# A minibinder for a Pseudoalteromonas phosphate-binding protein

The surface covered by the binder was mostly helical, with exposed aromatic and aliphatic side chains among arginines and lysines. It belonged to the substrate-binding protein of a Pseudoalteromonas phosphate ABC transporter. Every structure and binding effect described here came from computational prediction, and none was measured.

Target sequence: MLRASLFLLLLFSALAQAQQDIVVIVNKTNPTDALSHKAVVDMFMGKYLAFPDGSMAQTYDYQKDSQIRSTFLSAITGRSINQINAYWSRVRFSGKVSPPQIFPDVMTVLDKVAHTANAVAYVPAHTVTAQVKVVYTIAQ

Starting 76-residue binder: MEELLRELARSPNFIRYFIRMIRFLIENPEIIEDPEKLEEFFEFFVYYVYIADQTGSEDEAFDAFYDDFFGDDDED

Modelled complex:
């Protein structure tokens, strides 16, 4: 039946869309409306933790084995998750980086961003609520 | 690497960085427990300290490593 084939195509397209739907969010009261790719990399890799207005950013991340972490960090850096984890191990010696705060799941991250004016984090696009604002979207 | 080690060995600042490295490794024993991680860390340490000593700036040493690791030479 033609409808069964169309349904399978829609399911496949939705699965592909879900993997590309990670967004960077801030508190809804944050005056920042958009971040550049470089600003996102610098924030989440701990080099430069400030919004364009100069205010300090508080970055959030997920546990080392989290799939959303692996997907997001590899997408923005072009590095494997093993290379990213090795980066953190080495640069701790320098004292020049600020590692993000680690949370166990997306719902906790959403709640923390909603209640923290200078928070920045990433979540699946479909989980976004009115208490947070999207400032960057992973292309593809 | 051999040439970098030779230059570093002549530096009076090397002892201070070496003591700092030992303290860091004591505080991060997972690096010592894996020979491959220890080797990778030591290569980073030599690179970092060499630039920090040559420039007088650990900020420049970190920036050089960061830019090399992420392949980003632009600051805008």
């Amino acid at each position: 039946m033609l409808r069964a084939s169309l349904f399978l195509l829609l399911l496949f397209s939705a699965l592909a869309q879900a993997q590309q739907d990670i967004v960077v969010i801030v508190n809804k009261t944050n005056p920042t409306d958009a971040l550049s790719h470089k600003a996102v990399v610098d924030m989440f890799m701990g080099k430069y933790l400030a919004f364009p207005d100069g205010s300090m950013a508080q970055t959030y991340d997920y546990q080392k084995d989290s799939q959303i972490r692996s997907t997001f960090l590899s997408a923005i850096t072009g590095r494997s998750i093993n290379q990213i984890n090795a980066y953190w191990s080495r640069v701790r010696f320098s004292g020049k980086v600020s590692p993000p705060q680690i949370f166990p799941d997306v719902m906790t991250v959403l709640d923390k961003v909603a209640h923290t004016a200078n928070a920045v984090a990433y979540v699946p696009a479909h989980t976004v609520t009115a208490q947070v604002k999207v400032v960057y979207t992973i292309a593809q | 690497m051999e040439e970098l080690l030779r230059e570093l060995a002549r530096s009076p600042n090397f002892i201070r960085y070496f003591i700092r490295m030992i303290r860091f490794l004591i505080e991060n024993p997972e690096i010592i427990e894996d020979p491959e991680k220890l080797e990778e860390f030591f290569e980073f340490f030599v690179y970092y300290v060499y630039i920090a000593d040559q420039t007088g700036s650990e900020d420049e040493a970190f920036d050089a490593f960061y830019d090399d690791f992420f392949g980003d030479d632009d600051e805008d």

The starting binder surrounded target Phe93 with aromatic rings and laid its fifth helix across target Tyr87, Val91 and Lys47. Each design was made from, and compared with, the best so far, called the baseline. Throughout, replaced residues are the binder's, and the residues they touched are the target's.

## Phe65Tyr

Phe65, in the fifth helix, rested against target Tyr87 and Val91. Predicted binding strength for the tyrosine variant was higher than for the starting design. The ring kept that packing and added a hydrogen bond to target Arg90, probably gaining a polar anchor at little cost. This became the baseline.

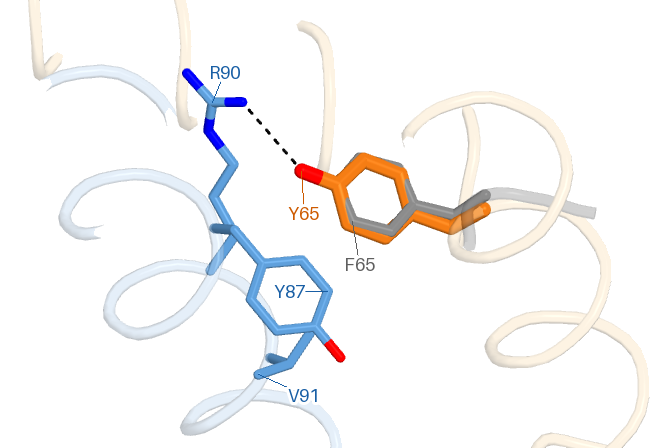
Phe65Tyr beside target Tyr87, Arg90 and Val91, with the old side chain gray, the new one orange and target residues blue. In every panel, a dashed line is a polar contact in that particular model; the text counts only contacts that most of the models share.

## Tyr48Arg and Phe62Trp

Tyr48, in the fourth helix, lay against target Phe93 and Ser94, while Phe62 met Lys47, Val91, Lys96 and Val97. Against the baseline, the variant was predicted to bind far more weakly. It could not be placed reliably. Either added charge near a basic surface or an oversized ring might have been responsible.

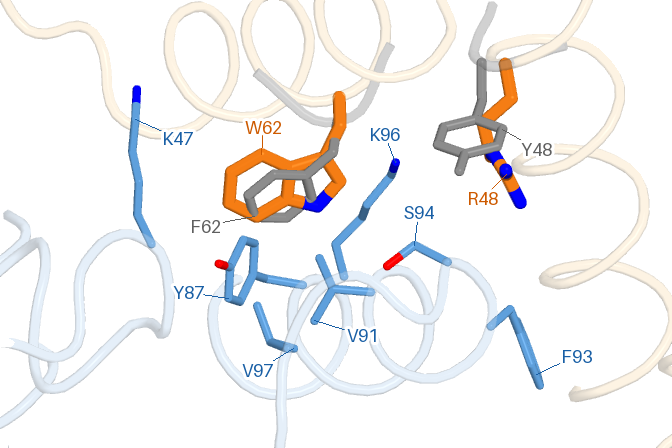
Phe62Trp and Tyr48Arg with target Lys47, Val91, Phe93 and Ser94.

## Met21Asn, Glu40Asp and Phe45Leu

Met21 grazed target Phe93, Phe45 packed against it, and Glu40 formed a salt bridge with Arg90. These replacements were predicted to reduce affinity sharply. No dependable binding geometry emerged, perhaps because aspartate had less reach or Phe93 lost hydrophobic cover.

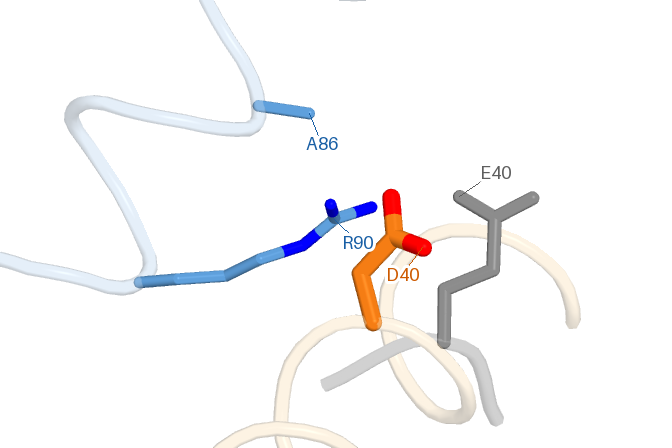
Glu40Asp near target Ala86 and Arg90, with the variant overlaid on the earlier design's pose.

## Lys37Asn

Lys37, in the fourth helix, had no consistent partner on the target. Asparagine there tended to leave predicted binding alone. It only brushed target Ala86, suggesting a peripheral position, and the baseline stayed unchanged.

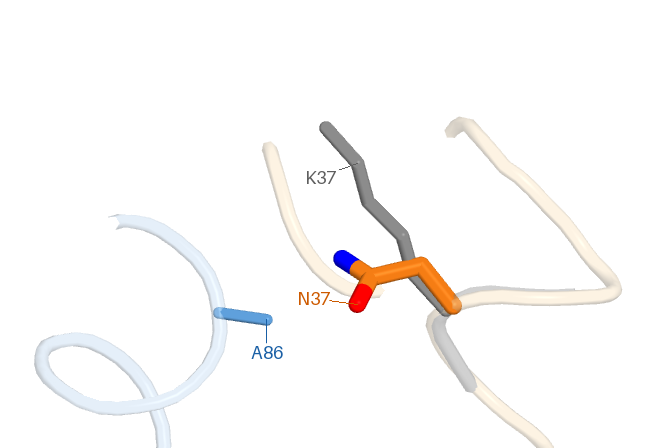
Lys37Asn beside target Ala86.

## Glu40Lys and Glu58Tyr

Glu40 paired with target Arg90, and Glu58 lightly touched Ser94 and Lys96. Modelled binding strength was far lower than for the baseline. Lys40 only skimmed Arg90, Tyr58 only skimmed Lys96, and binder Arg20 lost a hydrogen bond to the target Ser94 backbone. Removing acids and introducing a lysine plausibly suited this basic patch poorly.

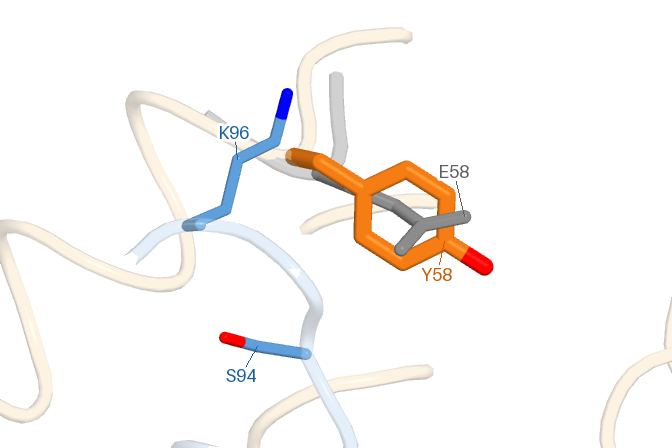
Glu58Tyr near target Ser94 and Lys96.

## Tyr66Phe, Phe69Tyr and Glu75Trp

Tyr66 hydrogen-bonded to target Asp42 and touched Met45, Lys47 and Tyr87. Phe69 lay against Arg79, Gln83 and Tyr87, its backbone bonded to Arg79. Glu75, in the terminal loop, had no regular partner. Compared with the baseline, this variant bound tighter in the prediction.

Phe66 gave up the hydrogen bond but packed against target Val41 and Asp42 as well as its other old neighbors. Tyr69 added a hydrogen bond to Arg90, and Trp75 bonded to His37 while covering Ala75, Ile76 and Thr77. Broader packing and new bonds probably outweighed a lost salt bridge between binder Asp63 and target Lys47. No single replacement could be credited, and all three entered the baseline.

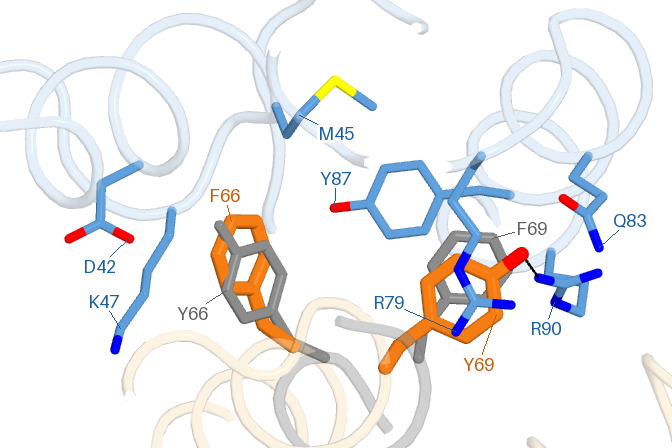
Tyr66Phe and Phe69Tyr with target Asp42, Met45, Lys47, Arg79, Tyr87 and Arg90.

## Ile31Val, Glu58Tyr and Tyr69Leu

Ile31 touched target Ser89, Glu58 grazed Ser94, and Tyr69 engaged Arg79, Tyr87 and Arg90. The combination was predicted to reduce affinity greatly. Val31 and Tyr58 made no lasting contacts. Leu69 kept the backbone bond and Tyr87 contact but lost the Arg79 packing and Arg90 bond, one likely part of the cost.

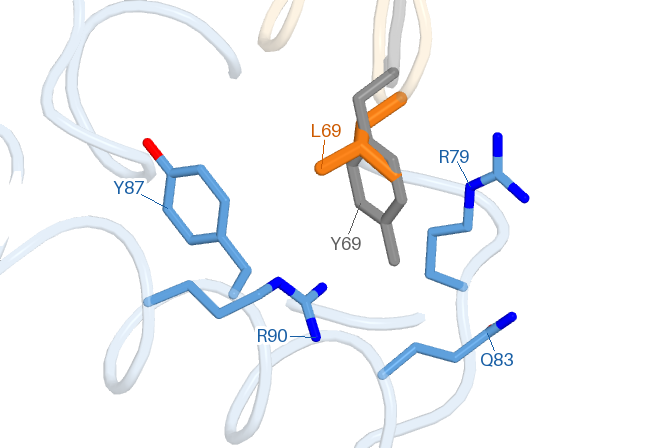
Tyr69Leu among target Arg79, Gln83, Tyr87 and Arg90.

## Arg20Gln, Phe62Leu and Tyr65Ile

Arg20 lay against target Phe93 and bonded to its backbone. Phe62 touched Lys47, Val91 and Val97, while Tyr65 met Tyr87, Val91 and Arg90. Together the replacements worsened predicted binding severely. Gln20 preserved arginine's contacts, but Leu62 left Lys47 for Ser94 and Lys96, and Ile65 retained only Tyr87. The smaller side chains apparently filled this surface less well than rings.

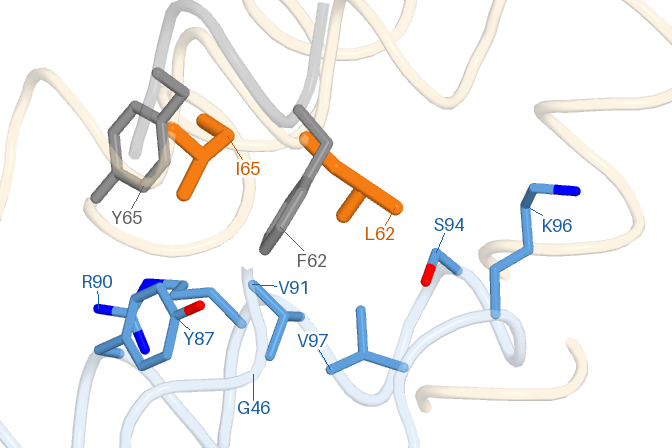
Phe62Leu and Tyr65Ile with target Tyr87, Arg90, Val91 and Val97.

## Arg20Lys, Glu30Gln and Tyr48Gly

Arg20 and Tyr48 both contacted target Phe93, and Glu30 formed a salt bridge with Arg92. Computed binding strength fell far below the baseline's. The complex had no trustworthy arrangement. Losing the ion pair may have hurt, as may glycine, which offers no side chain and destabilizes helices.

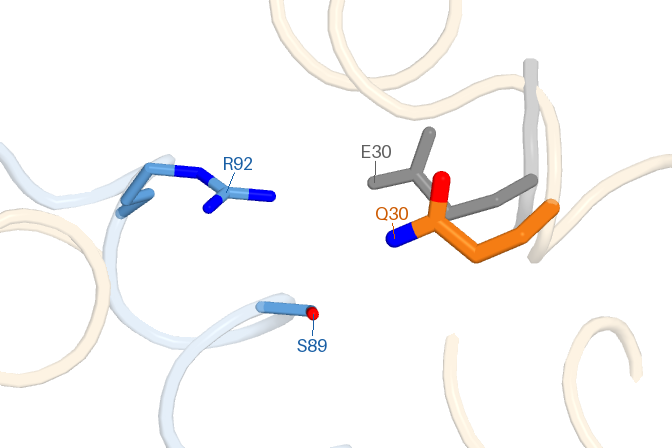
Glu30Gln near target Ser89 and Arg92, with the variant overlaid on the earlier design's pose.

## Asn28Val and Phe44Gln

Asn28, in a loop, hydrogen-bonded to target Arg92, and Phe44 sat against Arg90, Val91 and Phe93. Beside the baseline, this variant was expected to bind much more weakly. Its placement was uncertain. Conceivably both sites were mismatched, with valine in a polar role and glutamine in a hydrophobic one.

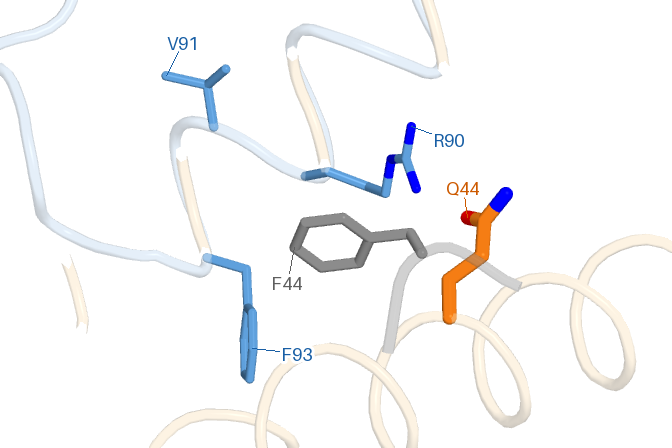
Phe44Gln beside target Arg90, Val91 and Phe93.

## Phe66Leu

Phe66 spanned target Val41, Asp42, Met45, Lys47 and Tyr87. Leucine was predicted to cut affinity sharply. It reached only Tyr87, and binder Phe62 and Asp63 lost touch with target Lys47. Since this replacement came alone, hydrophobicity evidently was insufficient here without the breadth of a ring.

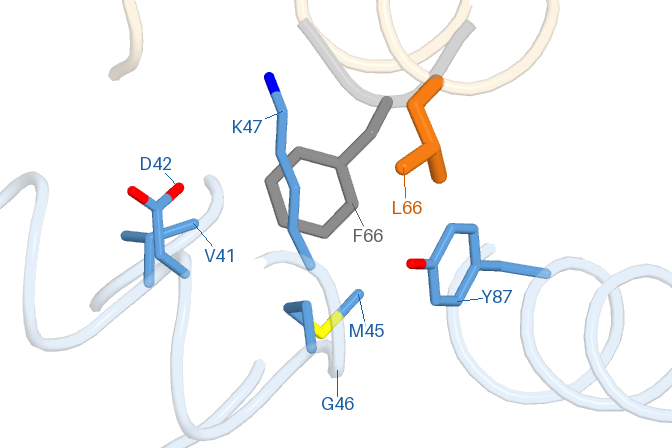
Phe66Leu among target Val41, Asp42, Met45, Lys47 and Tyr87.

## Phe41His, Phe62Glu and Tyr69Lys

Phe41 packed against target Arg90 and Phe93, Phe62 against Lys47, Val91 and Val97, and Tyr69 against Arg79 and Tyr87. These replacements left predicted binding far worse. No convincing complex formed in the model, possibly because polar groups now faced hydrophobic surfaces and lysine faced arginines.

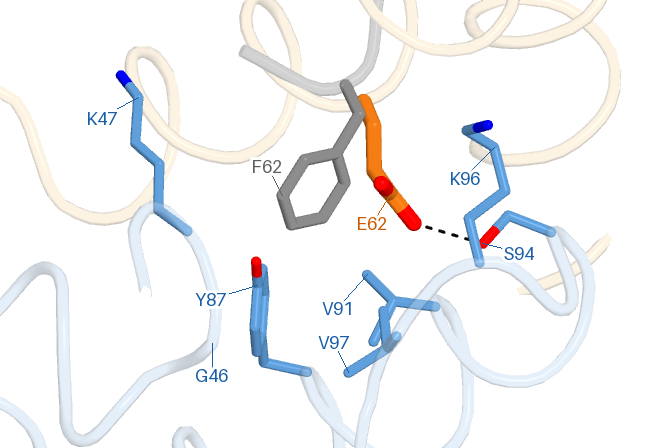
Phe62Glu with target Lys47, Val91, Lys96 and Val97.

## Tyr48Ser, Phe66Gln and Trp75Ser

Tyr48 covered target Phe93 and Ser94, Phe66 the patch around Met45, and Trp75 the area by His37. Predicted binding strength was much lower than for the baseline. The binder's position was unresolved, probably reflecting the loss of aromatic packing across widely separated sites.

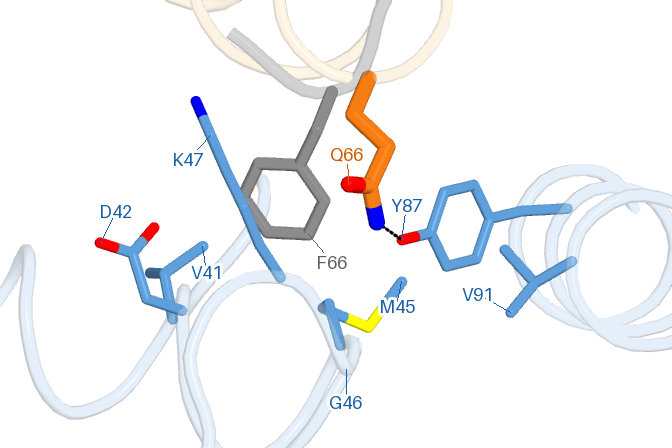
Phe66Gln among target Val41, Asp42, Met45, Lys47 and Tyr87.

## Lys37Asn and Val49Met

Neither Lys37 nor Val49, both in the fourth helix, touched the target consistently. Relative to the baseline, the variant was predicted to bind tighter. Met49 reached target Phe93 and Asn37 brushed Ala86, although binder Trp75 lost its hydrogen bond to target His37. Lys37Asn alone had been neutral on an earlier baseline, so methionine's longer reach was the likelier cause. Both were carried forward.

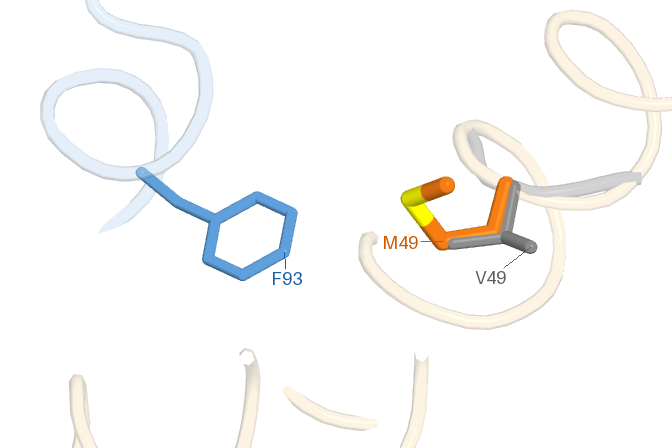
Val49Met beside target Phe93.

## Asp67Asn

Asp67 formed a salt bridge with target Lys47. Its replacement was predicted to preserve affinity. Asn67 only grazed Lys38 and Lys47, and binder Phe62 and Phe66 lost some packing. The contacts did not explain why this cost so little. The baseline kept aspartate.

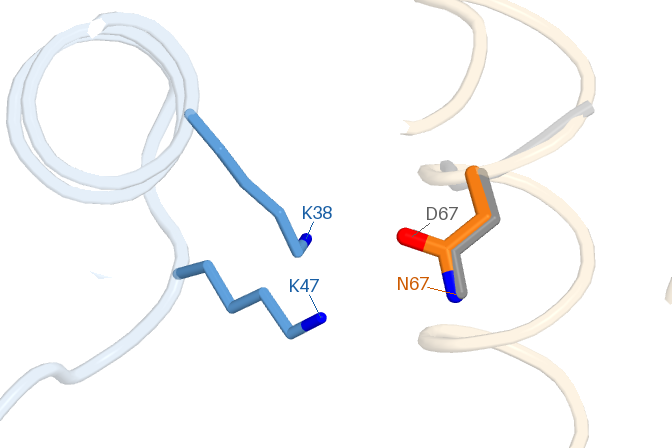
Asp67Asn near target Lys38 and Lys47.

## Glu30Ser, Tyr48Met and Phe66Tyr

Glu30 paired with target Arg92, Tyr48 touched Phe93 and Ser94, and Phe66 covered the Met45 patch. This set tended to worsen predicted binding. Ser30 lost the salt bridge and Met48 kept only Ser94. Tyr66 hydrogen-bonded to Asp42 and the Val41 backbone, but those bonds apparently did not make up for the losses.

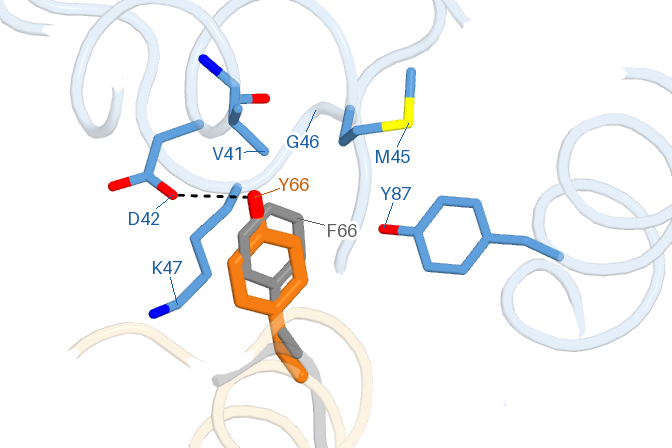
Phe66Tyr with target Val41, Asp42, Met45, Lys47 and Tyr87.

## Met21Ile and Tyr69Phe

Met21 skimmed target Phe93, while Tyr69 lay against Arg79 and Tyr87 and bonded to Arg90. Modelled binding strength was far below that of the baseline. Ile21 still skimmed Phe93. Phe69 kept the packing and added Gln83 but lost the Arg90 bond. The missing hydroxyl was a plausible cause, though it was not tested alone.

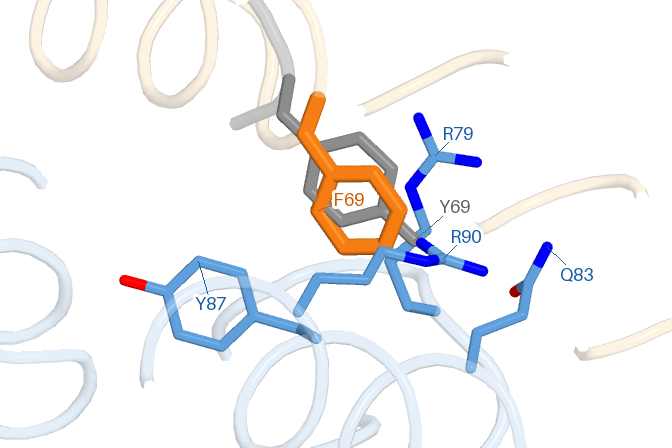
Tyr69Phe beside target Arg79, Gln83, Tyr87 and Arg90.

## Phe41Met, Met49Phe and Tyr69Phe

Phe41 touched target Arg90 and Phe93, Met49 touched Phe93, and Tyr69 bonded to Arg90. Against the baseline, this variant was computed to bind far more weakly. Met41 and Phe49 kept the same partners, but Phe69 again lacked the Arg90 bond, and binder Arg20 lost its bond to the target Phe93 backbone. The recurrence strengthened the case for the hydroxyl without proving it.

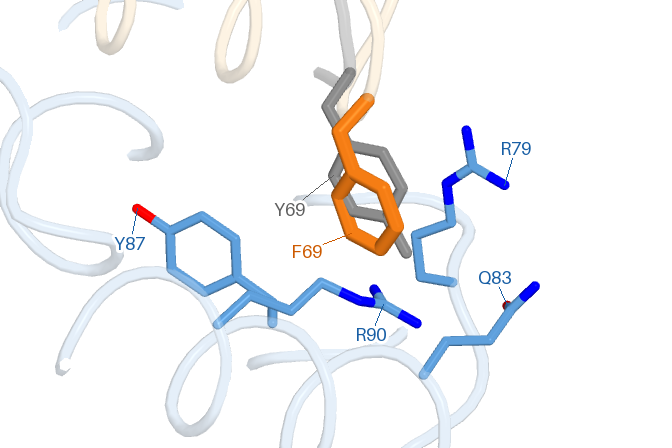
Tyr69Phe with target Arg79, Gln83, Tyr87 and Arg90.

## Glu58Gln and Tyr65Leu

Glu58 grazed target Ser94 and Lys96, and Tyr65 rested against Tyr87 and Val91 while bonding to Arg90. The pair was predicted to reduce affinity greatly. Gln58 kept the light contacts, whereas Leu65 held none steadily. As with isoleucine, the missing ring and hydroxyl seemed the likelier problem.

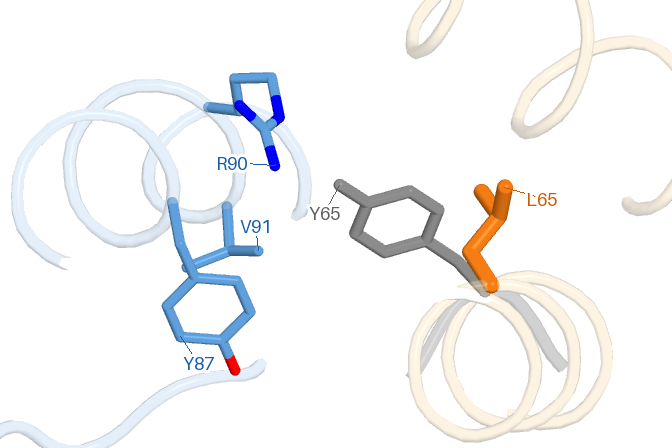
Tyr65Leu near target Tyr87, Arg90 and Val91.

## The final design

The best design carried Lys37Asn, Val49Met, Phe65Tyr, Tyr66Phe, Phe69Tyr and Glu75Trp. It was predicted to bind far better than the starting design, with a confidently modelled interface.

Final sequence: MEELLRELARSPNFIRYFIRMIRFLIENPEIIEDPENLEEFFEFFVYYMYIADQTGSEDEAFDAYFDDYFGDDDWD

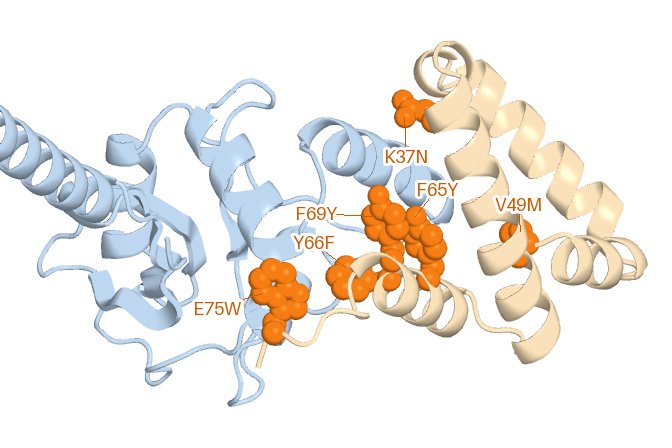
The final complex, with the target pale blue, the binder pale orange and side chains that differ from the start as orange spheres.

## What this target wanted from a binder

The predictions favored a hydrophobic collar around target Phe93, built from binder Phe24, Phe41, Phe44, Phe45 and Tyr48 and extended by Met49. Along the fifth helix, they favored rings at binder positions 62, 65, 66 and 69, with Phe70 alongside, covering target Val91, Tyr87 and Met45. Tyrosines at 65 and 69 also bonded to target Arg90, while phenylalanine served well at 66. The clearest evidence, from single replacements, concerned the hydroxyl at 65 and the ring at 66.

Around this core, the favored designs kept binder Glu30, Glu40 and Asp59 opposite target Arg92, Arg90 and Lys96, with binder Arg20 and Asn28 supplying hydrogen bonds and Trp75 resting against target His37. Binder positions 37 and 67 tolerated asparagine. The predictions argued against exchanging interface rings for small, aliphatic or charged side chains, and against bringing positive charge toward the target's arginines, although most of that evidence came from combined replacements.